# A nanobody interface on a grass RlpA-like protein

A site that mixes exposed valines with charged side chains and open backbone poses a chemical problem: a binder must cover the nonpolar surface without leaving buried polar groups unpaired. The site examined here belongs to an RlpA-like double-psi beta-barrel domain-containing protein from Poaceae, and the binder was a nanobody. All structures and outcomes were predicted by computation, and none was measured.

Target sequence: MAKAKTAIVIVILALLQVSWATARKHGGGSGGTPAVMTVNGFEEGEEGGGAAACDGHFHSDDDLIVALSSQWYAGGKRCHKNIRITSVDTGRTVAAQVVDECDTHGGCKNNVVDSSRAVWKKLGLDTNVGVVHITWSDA

Starting nanobody: QVQLQESGGGLVQPGGSLRLSCAASGSIFRNLSFGWYRQAPGKQRELVAAITIRGRTAYADSVKGRFTISRDNAKNTVYLQMNSLKPEDTAVYYCTALDTTKGKFYWGQGTQVTVSS

Predicted complex (target, then binder):
Amino acid sequence: MAKAKTAIVIVILALLQVSWATARKHGGGSGGTPAVMTVNGFEEGEEGGGAAACDGHFHSDDDLIVALSSQWYAGGKRCHKNIRITSVDTGRTVAAQVVDECDTHGGCKNNVVDSSRAVWKKLGLDTNVGVVHITWSDA
Amino acid sequence: QVQLQESGGGLVQPGGSLRLSCAASGSIFRNLSFGWYRQAPGKQRELVAAITIRGRTAYADSVKGRFTISRDNAKNTVYLQMNSLKPEDTAVYYCTALDTTKGKFYWGQGTQVTVSS
């Protein structure tokens, strides 16, 4: 689908959507905190590290889940809470549950949302891309 | 390998403006998304602005409305226009790039911005 016209067109969107919101705007950025999103494996035996920090369990990569950089993980205060993630490029959004820490003392970069392949798929993104800009907010 | 070189930092009074530049080389510029991080003394690095391959932008709330990221594909350069600067904007500013064809993240060396009365 041509994205743009978006509006203008078909929006099936979510079809439909296109329908046009009364004062819809593009550009200028999404609401929320900017971050880099990466791909993480949450299942046993994957490169995502050990069991998830929030609960000591492995999780399915088909769940809508994330690991947050240590500053945002906030010592576990966000455990099991949802965040809303928005692709900067497309504006698509998904809610995902925080289950893990992306430990910045263990190799994670600052300002990362390290998410399952299910999150990537829901945003319409190819996991082979590996790194993209997003914004996020508490949901 | 992507190489990033920042310039344009310096000392400025509160309310002033600066424009940071980031020259990128070593890969196809159009395949890169860019960001500006900053790190104030004693603080962690913060992503304050990002621009995608398609030119869409995002900003941290602390800079929204004052900072503008832009890119010039013909000059292989990314800019951060910083207006209405405040002492709390004092930091080292780093240009960063995401190479979506290789899944890699690159950093520049940083440029100091100091906003003082």

Residues were numbered sequentially along each chain, without an antibody numbering scheme. Each variant changed only the nanobody and was compared with its parent, the best design so far, called the reference.

## CDR1 and the surface around target His133

The first variant carried asparagine in place of Ser33, which grazed target His133. In the prediction, it seemed to bind far less strongly than the starting reference. No reliable binding geometry emerged; possibly the amide took up room without reaching a hydrogen-bond partner.

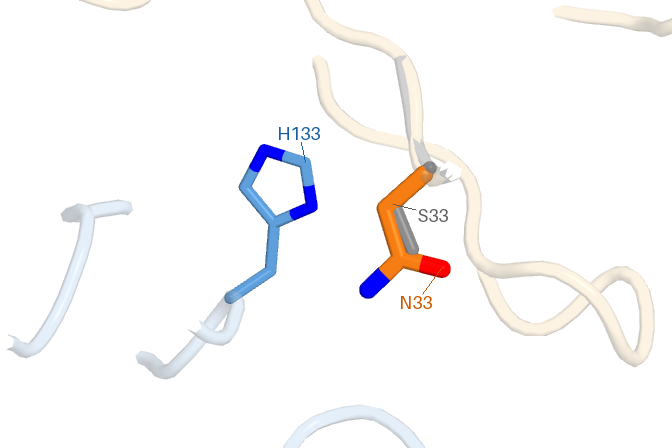
Asparagine (orange) in place of Ser33 (gray), overlaid on the earlier pose beside target His133 (blue). Dashes in these pictures mark polar contacts in a single prediction; the discussion ignores those that don't recur across predictions.

The next had histidine in place of Phe34 and isoleucine in place of Gly103. Phe34 lay at the fringe of target His133, and Gly103, in CDR3, brushed target Val129 and Val131. With both changes, binding was expected to be far poorer. The complex was too uncertain to interpret, although either an altered nanobody core or a stiffened loop could have been responsible.

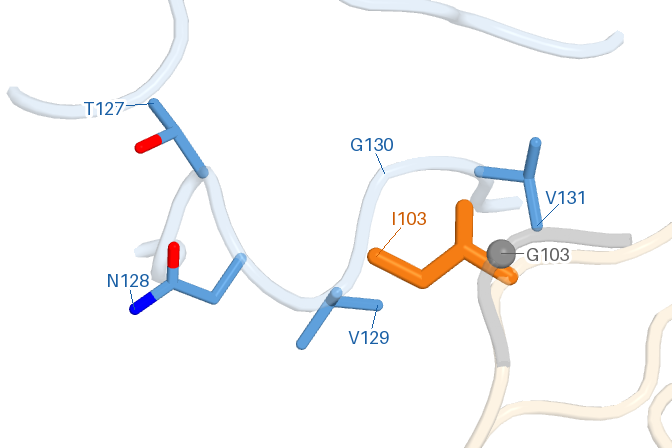
Isoleucine in place of Gly103, overlaid on the earlier pose near target Val129 and Val131.

Leucine in place of Gly103 was then combined with valine in place of Ala58, a CDR2 residue resting on target Val88. On this prediction, the pair would make binding much weaker. The nanobody could not be placed reliably. Both variants that enlarged Gly103 had fared badly, suggesting a need for space or flexibility there, but neither isolated that change.

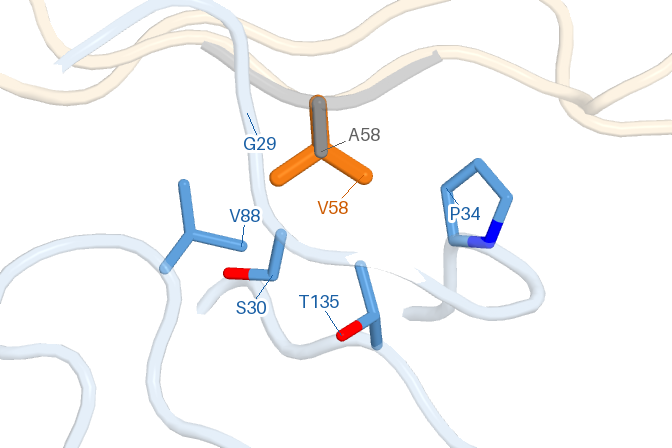
Valine in place of Ala58, overlaid on the earlier pose near target Pro34, Val88 and Thr135.

Glutamate in place of Ser33 revisited the light contact with target His133. This change was predicted to boost affinity, and the variant became the reference. Glu33 formed hydrogen bonds to both the backbone and the side chain of that histidine. Its carboxylate probably reached donors that the shorter serine and asparagine could not.

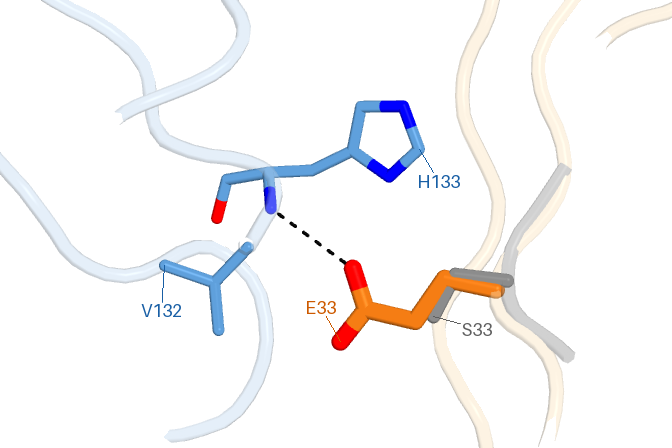
Glutamate in place of Ser33, with target Val132 and His133.

## CDR2 and the target loop at Val88 and Asp89

One variant combined leucine in place of Glu33, tyrosine in place of Ile53, aspartate in place of Arg56 and methionine in place of Tyr59. Glu33 had bonded to target His133, Ile53 had no stable partner, Arg56 lay against target Val88 and Asp89, and Tyr59 skimmed target Gly32 and Pro34. This binder was expected to bind far less avidly than the reference. No dependable complex was obtained. Leucine could not replace the glutamate's hydrogen bonds, and aspartate may have repelled target Asp89, but the causes could not be separated.

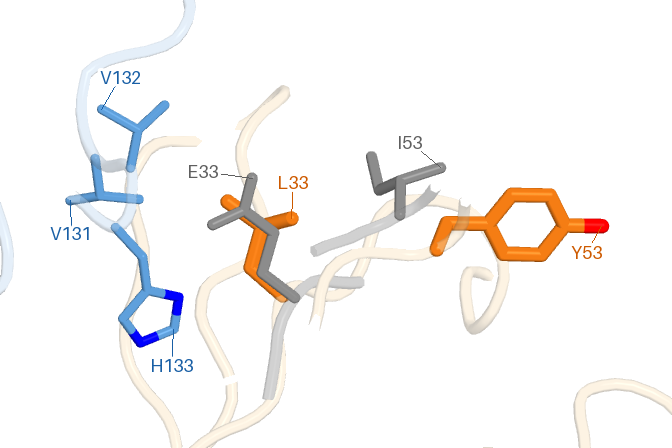
Leucine in place of Glu33 and tyrosine in place of Ile53, overlaid on the earlier pose with target Val131, Val132 and His133.

Lysine in place of Arg56 altered only the side chain lying across target Val88 and Asp89. As modelled, the variant seemed to bind about as strongly as the reference, and it was not retained. Lysine kept both contacts, while framework Tyr37 gained a hydrogen bond to the backbone of target Asn110. Either long, positively charged residue apparently suited the position.

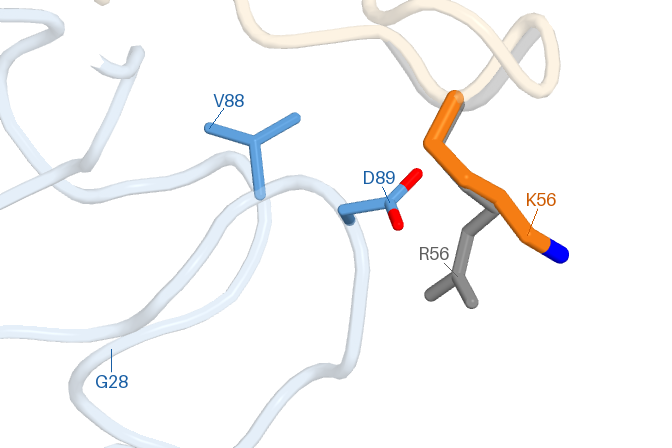
Lysine in place of Arg56, with target Gly28, Val88 and Asp89.

Glutamine in place of Arg54 came with serine in place of Thr100. Arg54 had leaned on target Asp89, forming a salt bridge and a hydrogen bond to its backbone, while Thr100 in CDR3 contacted target Val129. With these changes, binding was predicted to be poorer. Ser100 kept its contact, but Gln54 scarcely reached Asp89. Losing the arginine's interactions probably outweighed new hydrogen bonds from binder Arg56 and Lys64 to the target backbone at Asp89 and Ser30, respectively.

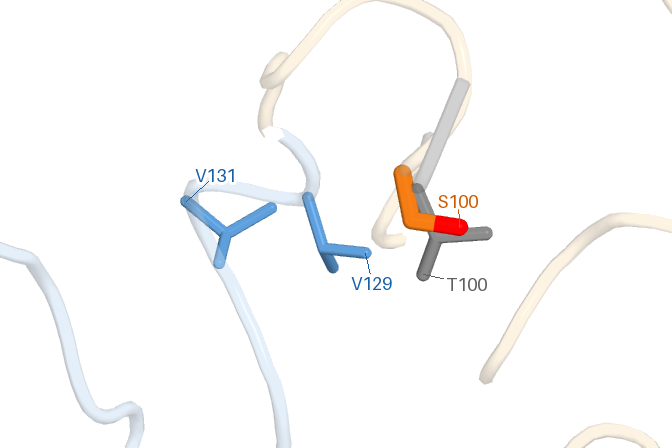
Serine in place of Thr100, with target Val129 and Val131.

Valine in place of Arg54 changed that partner of target Asp89 alone. On this prediction, it would make binding much weaker. Valine made only glancing contact with the aspartate. As with glutamine, the likely deficit was the reach and positive charge that had let arginine engage both carboxylate and backbone.

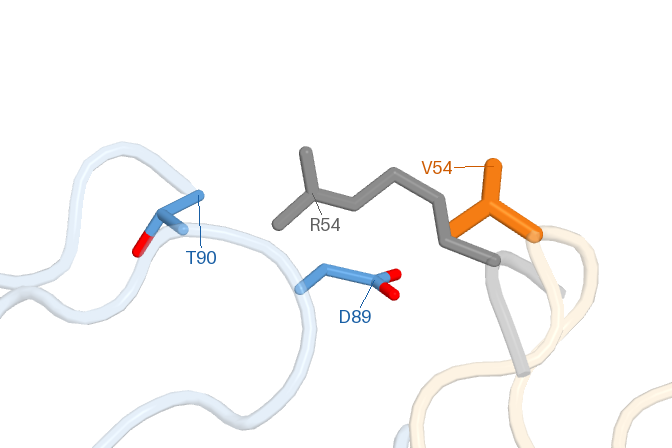
Valine in place of Arg54, with target Asp89 and Thr90.

## CDR3 and CDR2 across the target's strands and loops

Lysine in place of Arg56 returned alongside glutamate in place of Phe105. Arg56 covered target Val88 and Asp89, and Phe105 in CDR3 rested against target Lys109. The double change was computed to raise affinity, and both residues were carried forward. Lys56 preserved the packing, and Glu105 formed a salt bridge with Lys109. In the framework, Leu47 lost its contacts with target Asn111, while the backbone of Arg45 gained a hydrogen bond to it. Because lysine alone had made little difference, the gain probably came from Glu105 and its charge pairing.

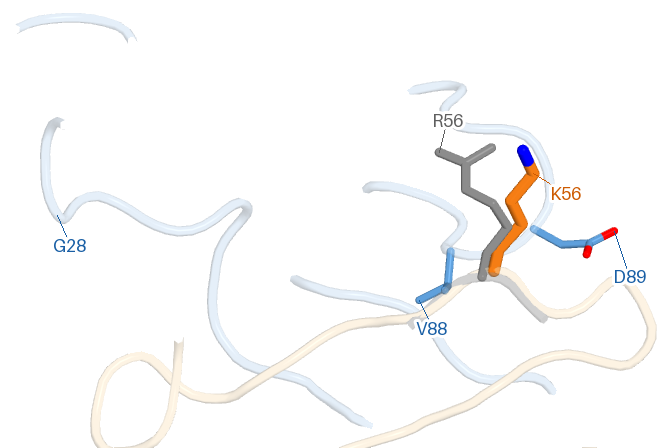
Lysine in place of Arg56 in the double variant, with target Gly28, Val88 and Asp89.

Asparagine in place of Thr52 was paired with proline in place of Leu98. Thr52 touched target Val88 and Asp89, hydrogen-bonding to the latter, and Leu98 nestled against target Val36, Val131, Val132 and His133. This binder was predicted to bind far less avidly than the reference. Its placement was unresolved. Proline may have distorted CDR3 and uncovered the valines, or asparagine may have fitted poorly in CDR2.

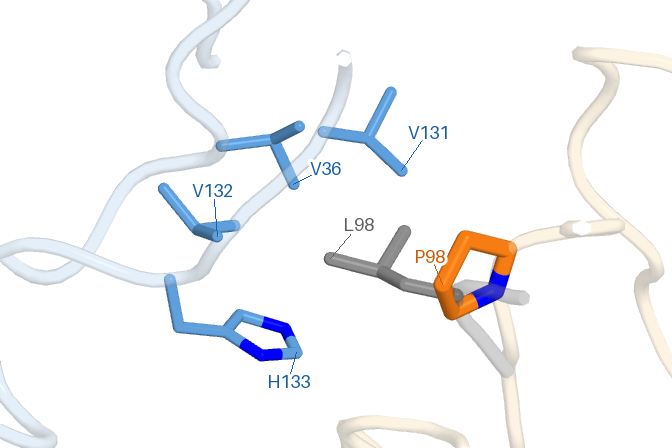
Proline in place of Leu98, overlaid on the earlier pose with target Val36, Val131, Val132 and His133.

Another variant had tyrosine in place of Phe34, at the margin of target His133, and arginine in place of Thr52, the hydrogen-bond partner of target Asp89. By computation, it seemed to bind far less strongly than the reference. No trustworthy arrangement was found. Arginine may have been too large despite its complementary charge, although the tyrosine could also have contributed.

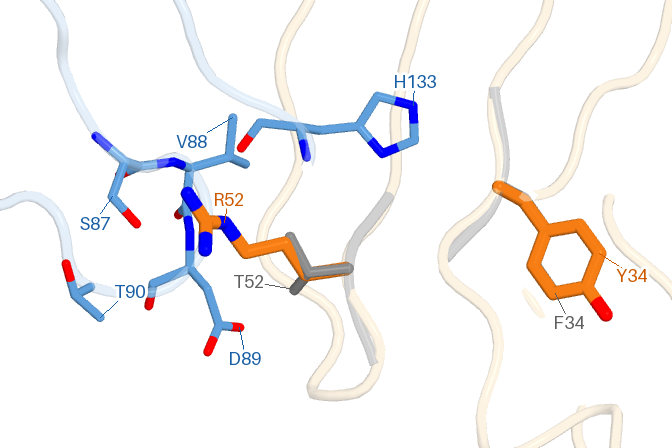
Arginine in place of Thr52 and tyrosine in place of Phe34, overlaid on the earlier pose near target Val88, Asp89 and His133.

The next combined threonine in place of Asn31, serine in place of Ile53, glutamine in place of Thr100 and serine in place of Thr101. Of the old residues, only Thr100 had a steady contact, with target Val129. With these changes, binding was expected to be better, and all four entered the reference. Gln100 lay against target Val129 and Val131 and hydrogen-bonded to the Val131 backbone; the other three still lacked stable partners. Framework Leu47 regained its packing with target Asn111, and framework Lys64 bonded to the backbone of target Ser30. Glutamine's longer reach was a plausible explanation, but it was never tested alone.

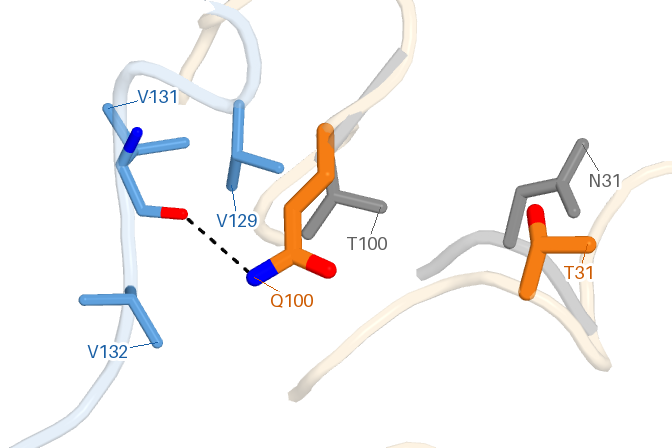
Glutamine in place of Thr100 and threonine in place of Asn31, with target Val129, Val131 and Val132.

## The rim of the interface and the His133 strand

Serine in place of Ile51 accompanied isoleucine in place of Asp99. The old residues, in CDR2 and CDR3, only brushed target His133 and Val131, respectively. On this prediction, the changes would make binding much weaker. The same faint contacts persisted and did not explain the loss, which may have reflected poorer support for the nanobody's own loops.

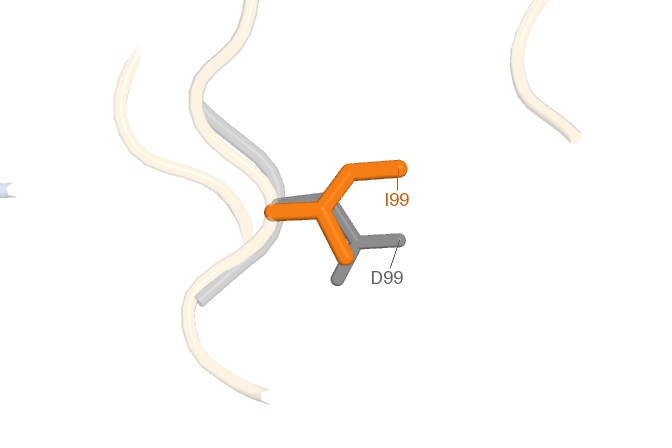
Isoleucine in place of Asp99, with no target residue near enough to be drawn.

Serine in place of Thr57 removed a methyl group from a CDR2 residue that skirted target Gly29, Ser30 and Val88. The change was predicted to spare affinity, leaving it about the same, and the reference was kept. Ser57 still grazed Ser30 and Val88, suggesting that the methyl contributed little.

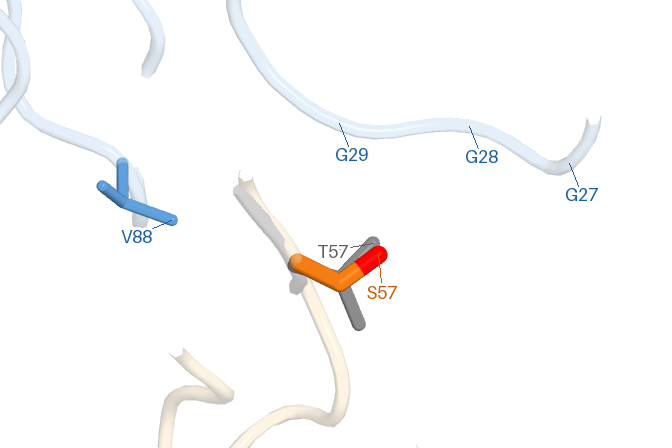
Serine in place of Thr57, with target Gly27, Gly28, Gly29 and Val88.

Lysine in place of Glu33 was combined with glycine in place of Tyr59. Glu33 held target His133 through hydrogen bonds, and Tyr59 by then rested on target Gly28. This binder was expected to bind far less avidly than the reference. Its position on the target remained uncertain. Lysine's inability to accept hydrogen bonds and the loss of the aromatic ring were both plausible causes.

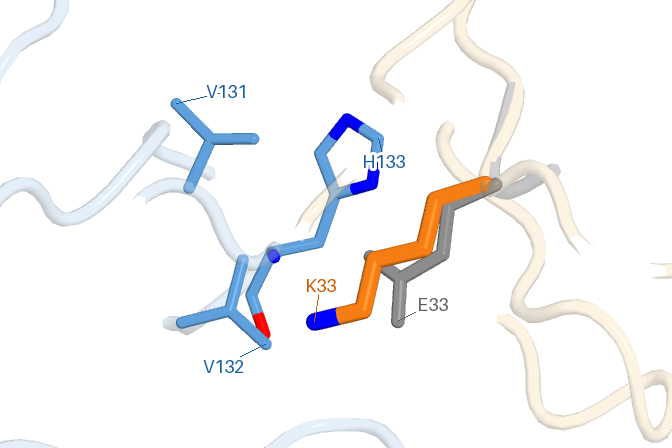
Lysine in place of Glu33, overlaid on the earlier pose with target Val131, Val132 and His133.

A further variant carried leucine in place of Glu33, histidine in place of Ala50, glutamate in place of Thr57 and tyrosine in place of Gln100. Glu33 and Ala50 both met target His133, Thr57 lay at the rim, and Gln100 engaged target Val129 and Val131. In the prediction, it seemed to bind far less strongly than the reference. No reliable complex emerged. Lost hydrogen bonds or crowding at position 50 might have contributed, but no single change could be blamed.

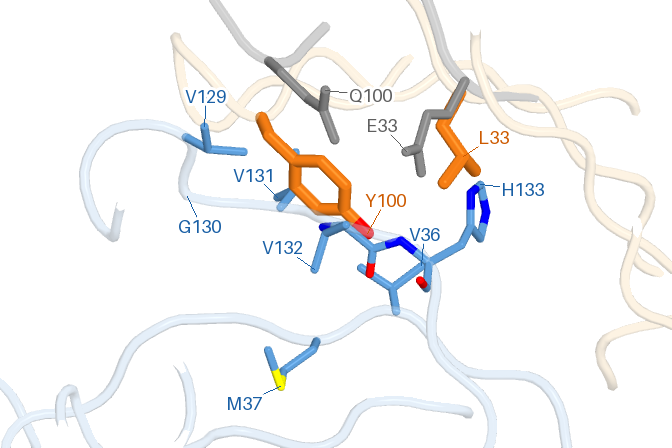
Tyrosine in place of Gln100 and leucine in place of Glu33, overlaid on the earlier pose near target Val36, Val129, Val131 and His133.

## The whole interface

The best design carried Thr31, Glu33, Ser53, Lys56, Gln100, Ser101 and Glu105. It was predicted to bind far better than the starting nanobody, and its interface was modelled with confidence.

Final nanobody: QVQLQESGGGLVQPGGSLRLSCAASGSIFRTLEFGWYRQAPGKQRELVAAITSRGKTAYADSVKGRFTISRDNAKNTVYLQMNSLKPEDTAVYYCTALDQSKGKEYWGQGTQVTVSS

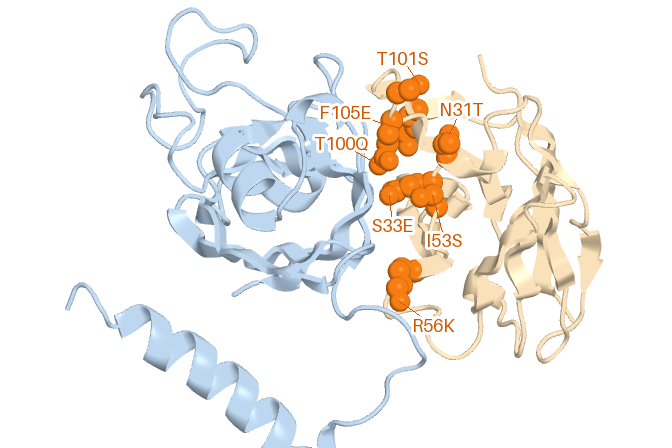
The final complex, with the target pale blue, the binder pale orange and side chains that differ from the start as orange spheres.

The predictions favored long polar side chains matched to particular target groups: glutamate at binder position 33 for His133, arginine at 54 for Asp89 and glutamate at 105 for Lys109. Glutamine at 100, reaching the target's Val131 backbone, was favored as part of a combination. Binder Leu98 covered the valine patch, Thr52 met the target's Asp89 loop, and framework Tyr37 and Leu47 lay against target Asn111. Position 56 accepted arginine or lysine, and position 57 threonine or serine.

The predictions most directly disfavored asparagine at 33 and valine at 54. With less certainty, because the changes came in groups, they also argued against leucine or lysine at 33, glutamine at 54, aspartate at 56, proline at 98 and larger residues at 50, 52, 58 or 103. With the same caveat, they favored keeping binder Phe34, Ile51, Tyr59 and Asp99, whose modest contact with the target did not mean they could safely be replaced.